# Substitutions in a minibinder against an F-box domain protein

This site on an F-box domain protein mixes hydrophobic side chains on strands and a helix with polar and acidic loops. A binder has to cover the nonpolar surface while leaving nearby polar groups a partner or access to water. All structures and binding effects described here come from computation, not measurement.

Target sequence: MTEFTFVQTCTACPEQYEVFSNGIQVGYLRLRHGHFRVDYPDCGGETIYSANTKGDGYFEDDERGFFLEEATKAIKAKLLSIEQEITFDDQD

Starting binder, 91 residues: QSAEQKAKEALIKVLEKLNNTDDDAEIEKLGAEHVKAMQEYYKAAGKKRKKYHYLMSLLNVLADKLEYKKPKKDIKKVIRKIIRELKKIKN

A model of the two together, with the target as the first chain:
Amino acid sequence: MTEFTFVQTCTACPEQYEVFSNGIQVGYLRLRHGHFRVDYPDCGGETIYSANTKGDGYFEDDERGFFLEEATKAIKAKLLSIEQEITFDDQD
Amino acid sequence: QSAEQKAKEALIKVLEKLNNTDDDAEIEKLGAEHVKAMQEYYKAAGKKRKKYHYLMSLLNVLADKLEYKKPKKDIKKVIRKIIRELKKIKN
């Protein structure tokens, strides 16, 4: 139950969010020209998810929930990947 | 001593205490101190946050393991990795 805080960071197109866990940024989300992108941990970081969308600069109402959940899954997967690297290191 | 260095030393102190205890009540108390200490270090790091993104990721992994009360062995592995990474930073 890691709680992520989504903070919408643009008052106009494109639809854009910063995502925080425990006050530390763990994600950057942007929808522009029908392309949704999730970067970890912030803008210019590693792109960990991308997809084409119905909405051009804003999600259509019927897709926003899905893509925000996909973003959550991608961020969680990245955190687990980092955890697995630690586990391999400690098997020595 | 800079604010970043002070915050780093405070974080290391909390992490060392967490690494040396098996007491559940102490772990819960220190877990709250860890969240505060890591947030202060994140704030003090400023522009260096991007340079230290791996370390910031480890801090969130630790917070997740503490929240879900993962096995103490696994928590301590993450703690030791964080301490090693923090000590690599020259100030």

The binder's second helix lies against target Asn22, Ile24 and Gln25. Its third runs from the target loop around Asp42, past Ile82 and Glu83 on the target helix, to the target's N-terminus, and its fourth meets target Ile86 and the residues beyond. Each trial modifies the best design so far and is compared with it.

Trial 1. Arginine in place of Val61, on the binder's third helix, ranks far lower than the starting design. Valine rests against target Glu83, whereas the arginine variant cannot be placed reliably on the target. A long, charged side chain may fit poorly here, even beside an acid.

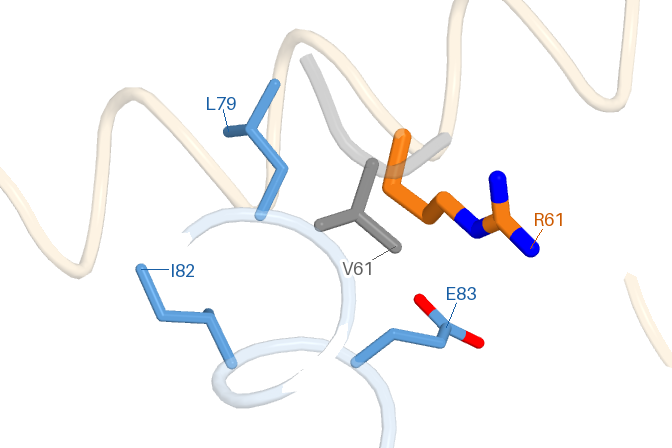
Arginine (orange) in place of binder Val61 (gray), with target Leu79, Ile82 and Glu83 in blue. Here and below, any dashes link polar atoms that lie close in one sampled model; some don't hold up in repeat predictions, and the text doesn't count them.

Trial 2. Lysine in place of Glu67, late in the third helix, ranks higher and is carried forward. The glutamate only grazes target Met1, and the lysine only grazes target Glu3. Elsewhere, binder Asp64 gains a hydrogen bond to target Asn22, while binder Gln39 stops packing against that residue. The charge reversal plausibly suits an acidic target even without a salt bridge.

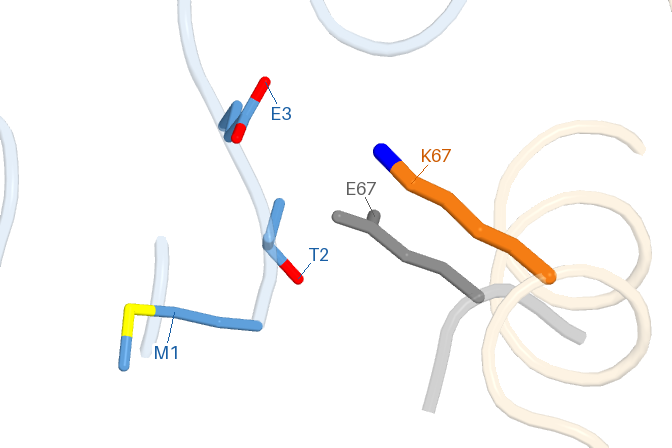
Lysine in place of binder Glu67, with target Met1, Thr2 and Glu3.

Trial 3. With lysine in place of Val61, the design underperforms in silico. Valine now lightly brushes target Ile82, Glu83 and Ile86, while lysine lies against Glu83 and forms a salt bridge with it. That pairing probably fails to repay the cost of bringing a charge into largely hydrophobic surroundings, which would also fit the arginine result.

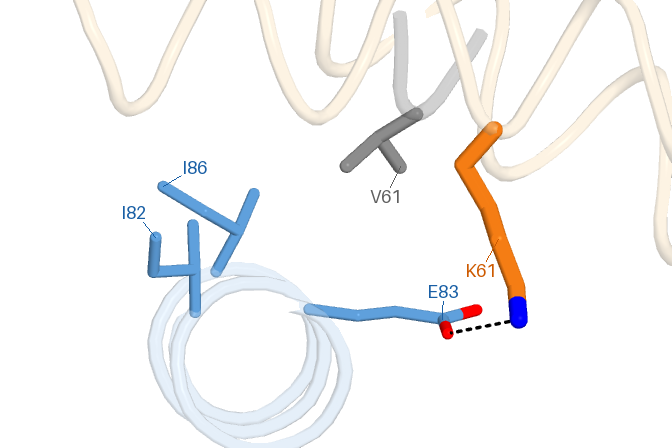
Lysine in place of binder Val61, with target Ile82, Glu83 and Ile86.

Trial 4. Histidine in place of Lys50, early in the third helix, ranks lower. Lysine donates a hydrogen bond to the backbone of target Cys43, but histidine keeps no consistent contact with the target. The shorter, stiffer side chain seems unable to reach the loop.

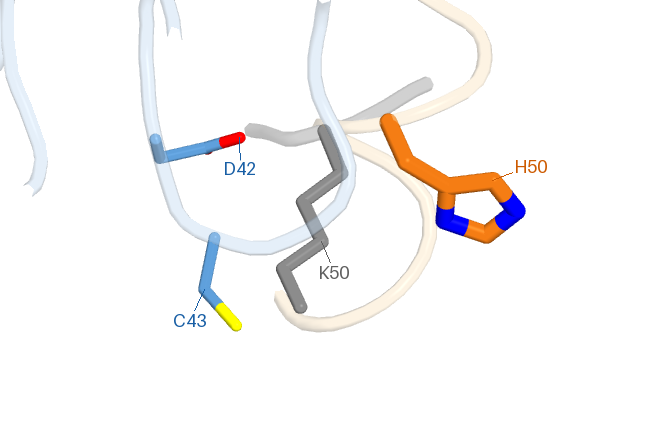
Histidine in place of binder Lys50, with target Asp42 and Cys43.

Trial 5. Lysine in place of Tyr68, at the far end of that helix, leaves the ranking about the same. Both side chains lie against target Met1, but only tyrosine hydrogen-bonds to the backbone of target Met1 and Thr2. These bonds appear to add little, perhaps because water replaces them readily at a chain end. Tyrosine stays.

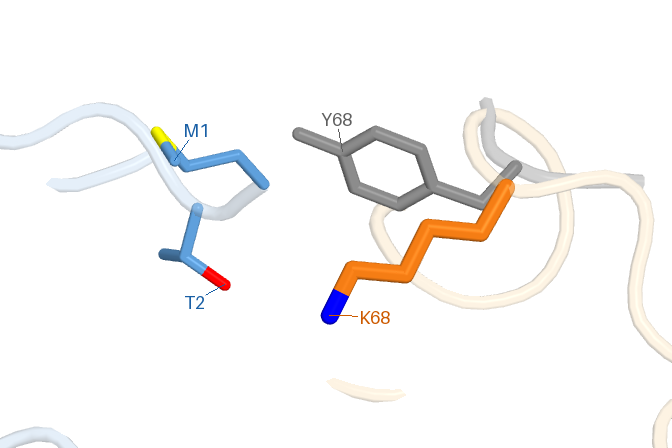
Lysine in place of binder Tyr68, with target Met1 and Thr2.

Trial 6. Histidine in place of Ala63, on the third helix, underperforms by a wide margin in silico. Alanine's methyl group sits against target Asn22, and the histidine variant has no dependable predicted binding arrangement. A lack of room for the ring is one possible cause.

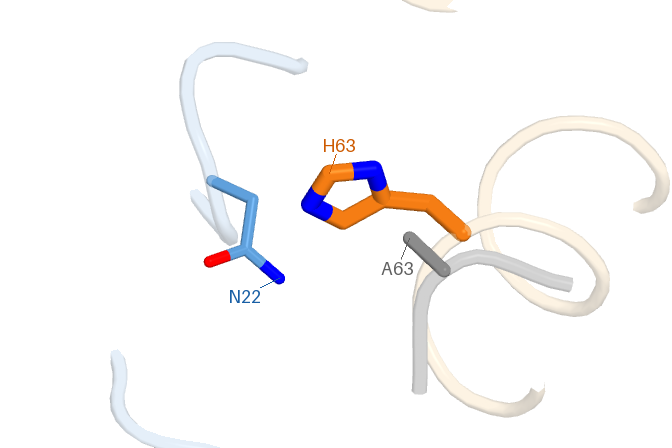
Histidine in place of binder Ala63, with target Asn22.

Trial 7. With tyrosine in place of Asn60, midway along the third helix, the design ranks far lower. Asparagine hydrogen-bonds to target Ser21 and Asn22, while the complex with tyrosine is too uncertain for contacts to be read. The aromatic ring may simply be too large for this space.

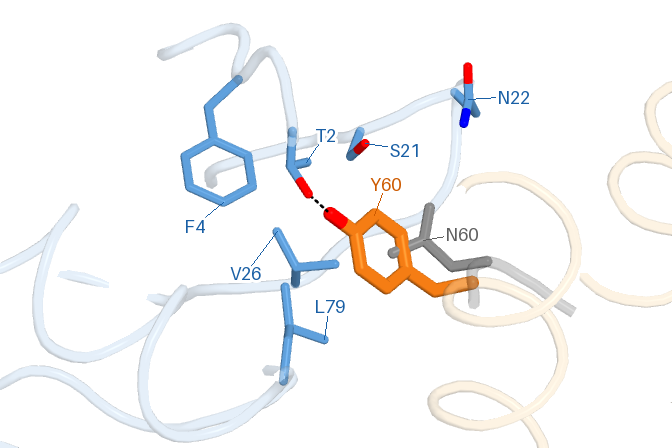
Tyrosine in place of binder Asn60, with target Thr2, Phe4, Ser21, Asn22, Val26 and Leu79.

Trial 8. Isoleucine in place of Val78, on the fourth helix, ranks about level and is not kept. Either residue leans on target Ile86, and binder Tyr54 picks up contact with target Ile82 in the variant. Valine apparently supplies enough hydrophobic surface already.

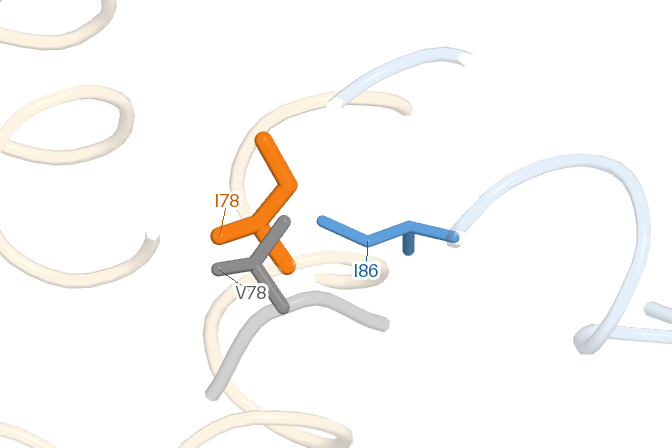
Isoleucine in place of binder Val78, with target Ile86.

Trial 9. Tyrosine in place of Asp64, on the third helix, ranks much lower. Aspartate links target Thr2 and Asn22 through hydrogen bonds, and no trustworthy placement emerges with tyrosine. The loss of a compact hydrogen-bond acceptor, the added bulk or both could be responsible.

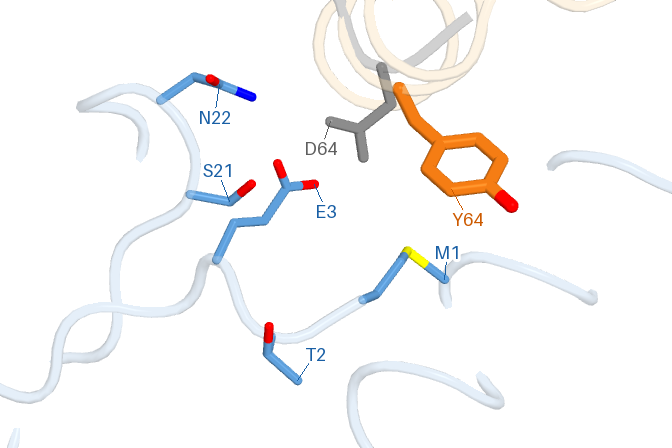
Tyrosine in place of binder Asp64, with target Met1, Thr2, Glu3, Ser21 and Asn22.

Trial 10. Valine in place of Asn60 greatly outperforms the best design so far in silico and is carried forward. Hydrogen bonds to target Ser21 and Asn22 give way to packing against target Ile24, Val26 and Leu79, where strand meets helix. Binder Tyr54 and Lys81 gain contact with target Ile82 and Ile86, respectively, while binder Ala63 and Asp64 lose their contacts with target Asn22. A small, branched, nonpolar side chain probably covers this hydrophobic patch without the crowding suspected for tyrosine.

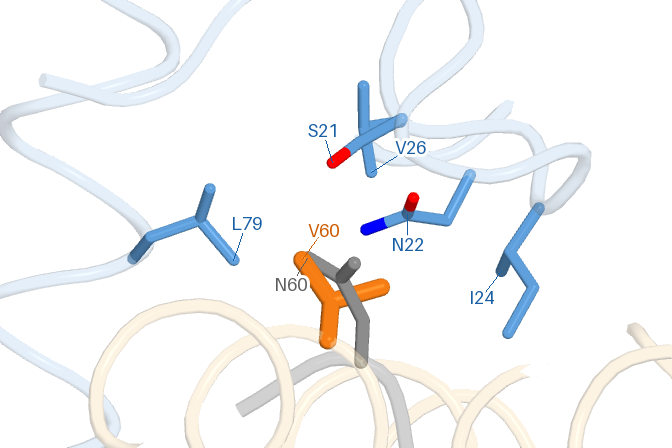
Valine in place of binder Asn60, with target Ser21, Asn22, Ile24, Val26 and Leu79.

Trial 11. Arginine in place of His53 together with methionine in place of Lys65, both on the third helix, ranks higher, and both are kept. Arginine retains histidine's contact with target Pro41, adding a salt bridge to target Asp42 and a hydrogen bond to the backbone of target Cys43. Methionine still touches target Glu83 but gives up lysine's salt bridge. Binder Ser57 gains packing against target Tyr40, and binder Val61 against target Leu79 and Ile82, while binder Tyr54 and Ser57 lose theirs with Ile82. Arginine looks well matched to the acidic loop, but neither substitution is tested alone, so the credit cannot be assigned.

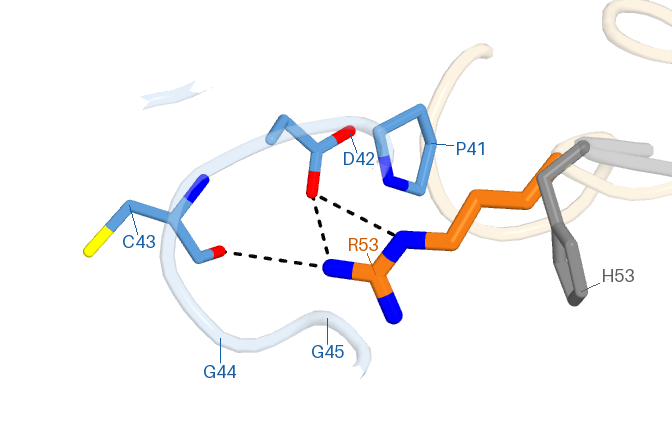
Arginine in place of binder His53, with target Pro41, Asp42, Cys43, Gly44 and Gly45.

Trial 12. Arginine in place of Lys67 makes little difference to the ranking, so lysine remains. Lysine scarcely reaches target Glu3, whereas arginine lies against it and forms a salt bridge. Removing the original negative charge, or having a positive one nearby, may matter more than direct pairing.

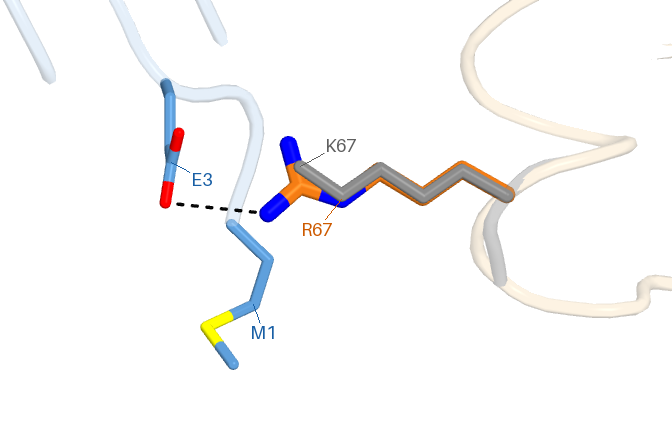
Arginine in place of binder Lys67, with target Met1 and Glu3.

Trial 13. With serine in place of Asp74, on the fourth helix, the design roughly holds its rank, and aspartate stays. Serine preserves the contact with target Thr87 and adds a hydrogen bond to target Asp90, while binder Lys77 gains a salt bridge to target Asp89. Competition from water may offset these bonds near the target's C-terminus.

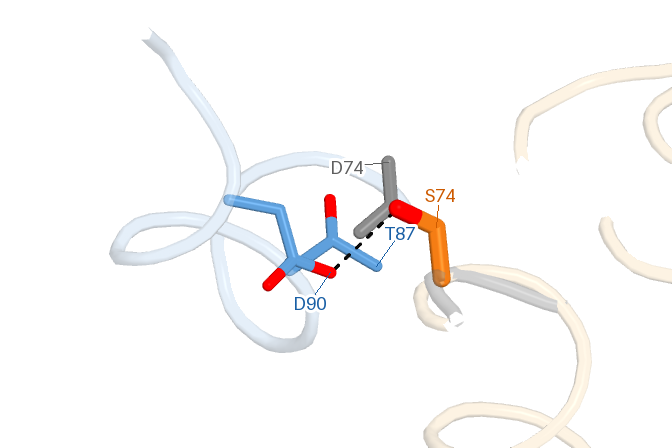
Serine in place of binder Asp74, with target Thr87 and Asp90.

Trial 14. Histidine in place of Tyr68 ranks about the same and is not adopted. It keeps the hydrogen bond to the backbone of target Met1 but loses the packing there, and binder Asp64 no longer packs against target Thr2. Taken with the lysine result, this suggests a tolerant position.

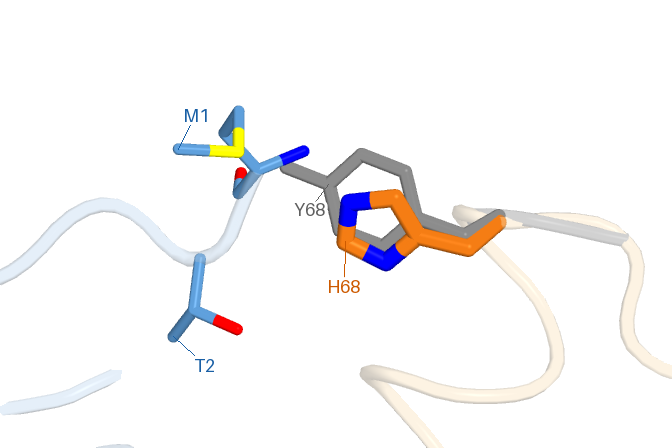
Histidine in place of binder Tyr68, with target Met1 and Thr2.

Trial 15. Tryptophan in place of Met38, on the second helix, underperforms heavily in silico. Both residues cover target Asn22 and Ile24, and binder Met56 gains contact with Ile24. However, binder Val35 loses its packing against Asn22, and binder Gln39 and Tyr42 lose their hydrogen bonds to the target backbone at Asn22 and Gln25. The bulky indole probably props the helix away from the strand.

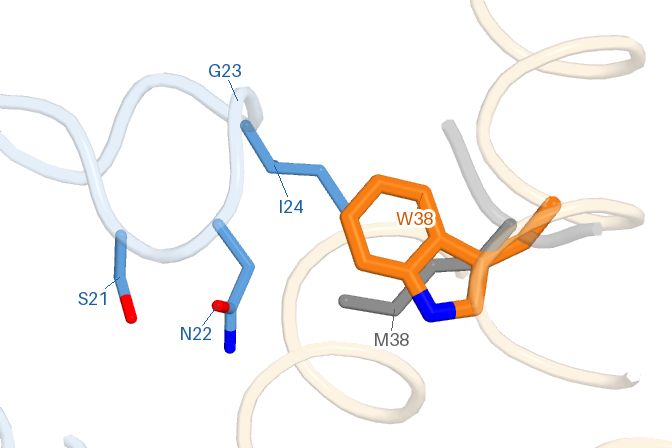
Tryptophan in place of binder Met38, with target Ser21, Asn22, Gly23 and Ile24.

Trial 16. Methionine in place of Tyr42 on the second helix, combined with asparagine in place of Lys77 on the fourth, ranks far lower. Methionine still meets target Ile24 but lacks the hydroxyl that bonds to the backbone of target Gln25. Asparagine loses lysine's hydrogen bond to the backbone of target Thr87 and only skims target Asp90. Packing also lapses between binder Val61 and target Leu79, and between binder Asp64 and target Thr2. Either substitution, or both, could account for the drop.

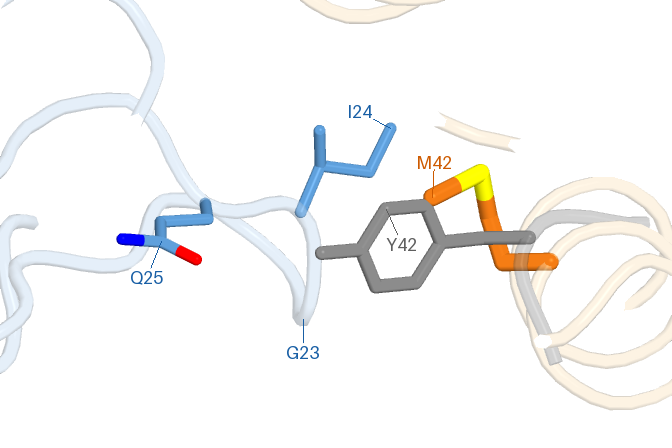
Methionine in place of binder Tyr42, with target Gly23, Ile24 and Gln25.

The best design overall comes from trial 11 and carries Arg53, Val60, Met65 and Lys67. It ranks far higher than the start, and its interface is predicted with confidence.

Final sequence: QSAEQKAKEALIKVLEKLNNTDDDAEIEKLGAEHVKAMQEYYKAAGKKRKKYRYLMSLLVVLADMLKYKKPKKDIKKVIRKIIRELKKIKN

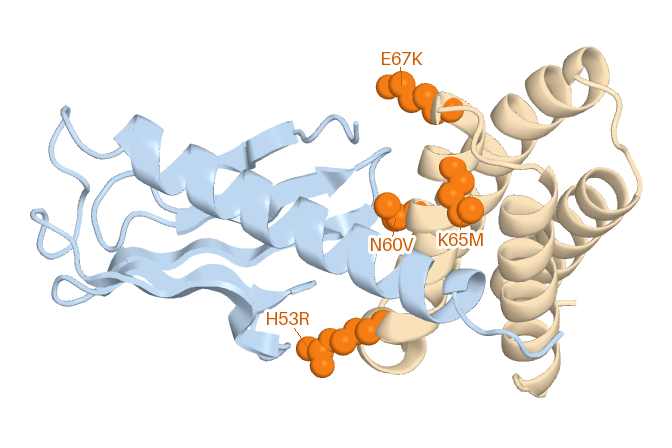
The final complex, with the target pale blue, the binder pale orange and side chains that differ from the start as orange spheres.

The predictions favor a compact hydrophobic center, with binder Val60 against target Ile24, Val26 and Leu79, and binder Val61 and Val78 along the target helix. Around it, they favor long, positive side chains near the acidic loops: binder Lys50 and possibly Arg53 by target Asp42, and lysine or arginine at binder position 67. On the second helix, they favor keeping Met38 and, less certainly, Tyr42, in an arrangement that preserves hydrogen bonds to the target backbone. Binder positions 68, 74 and 78 tolerate the substitutions tried, and extra salt bridges at the rim bring no reliable predicted gain. The predictions argue against long, positive side chains at binder position 61, histidine at 50, and bulky rings at 38, 60, 63 and 64.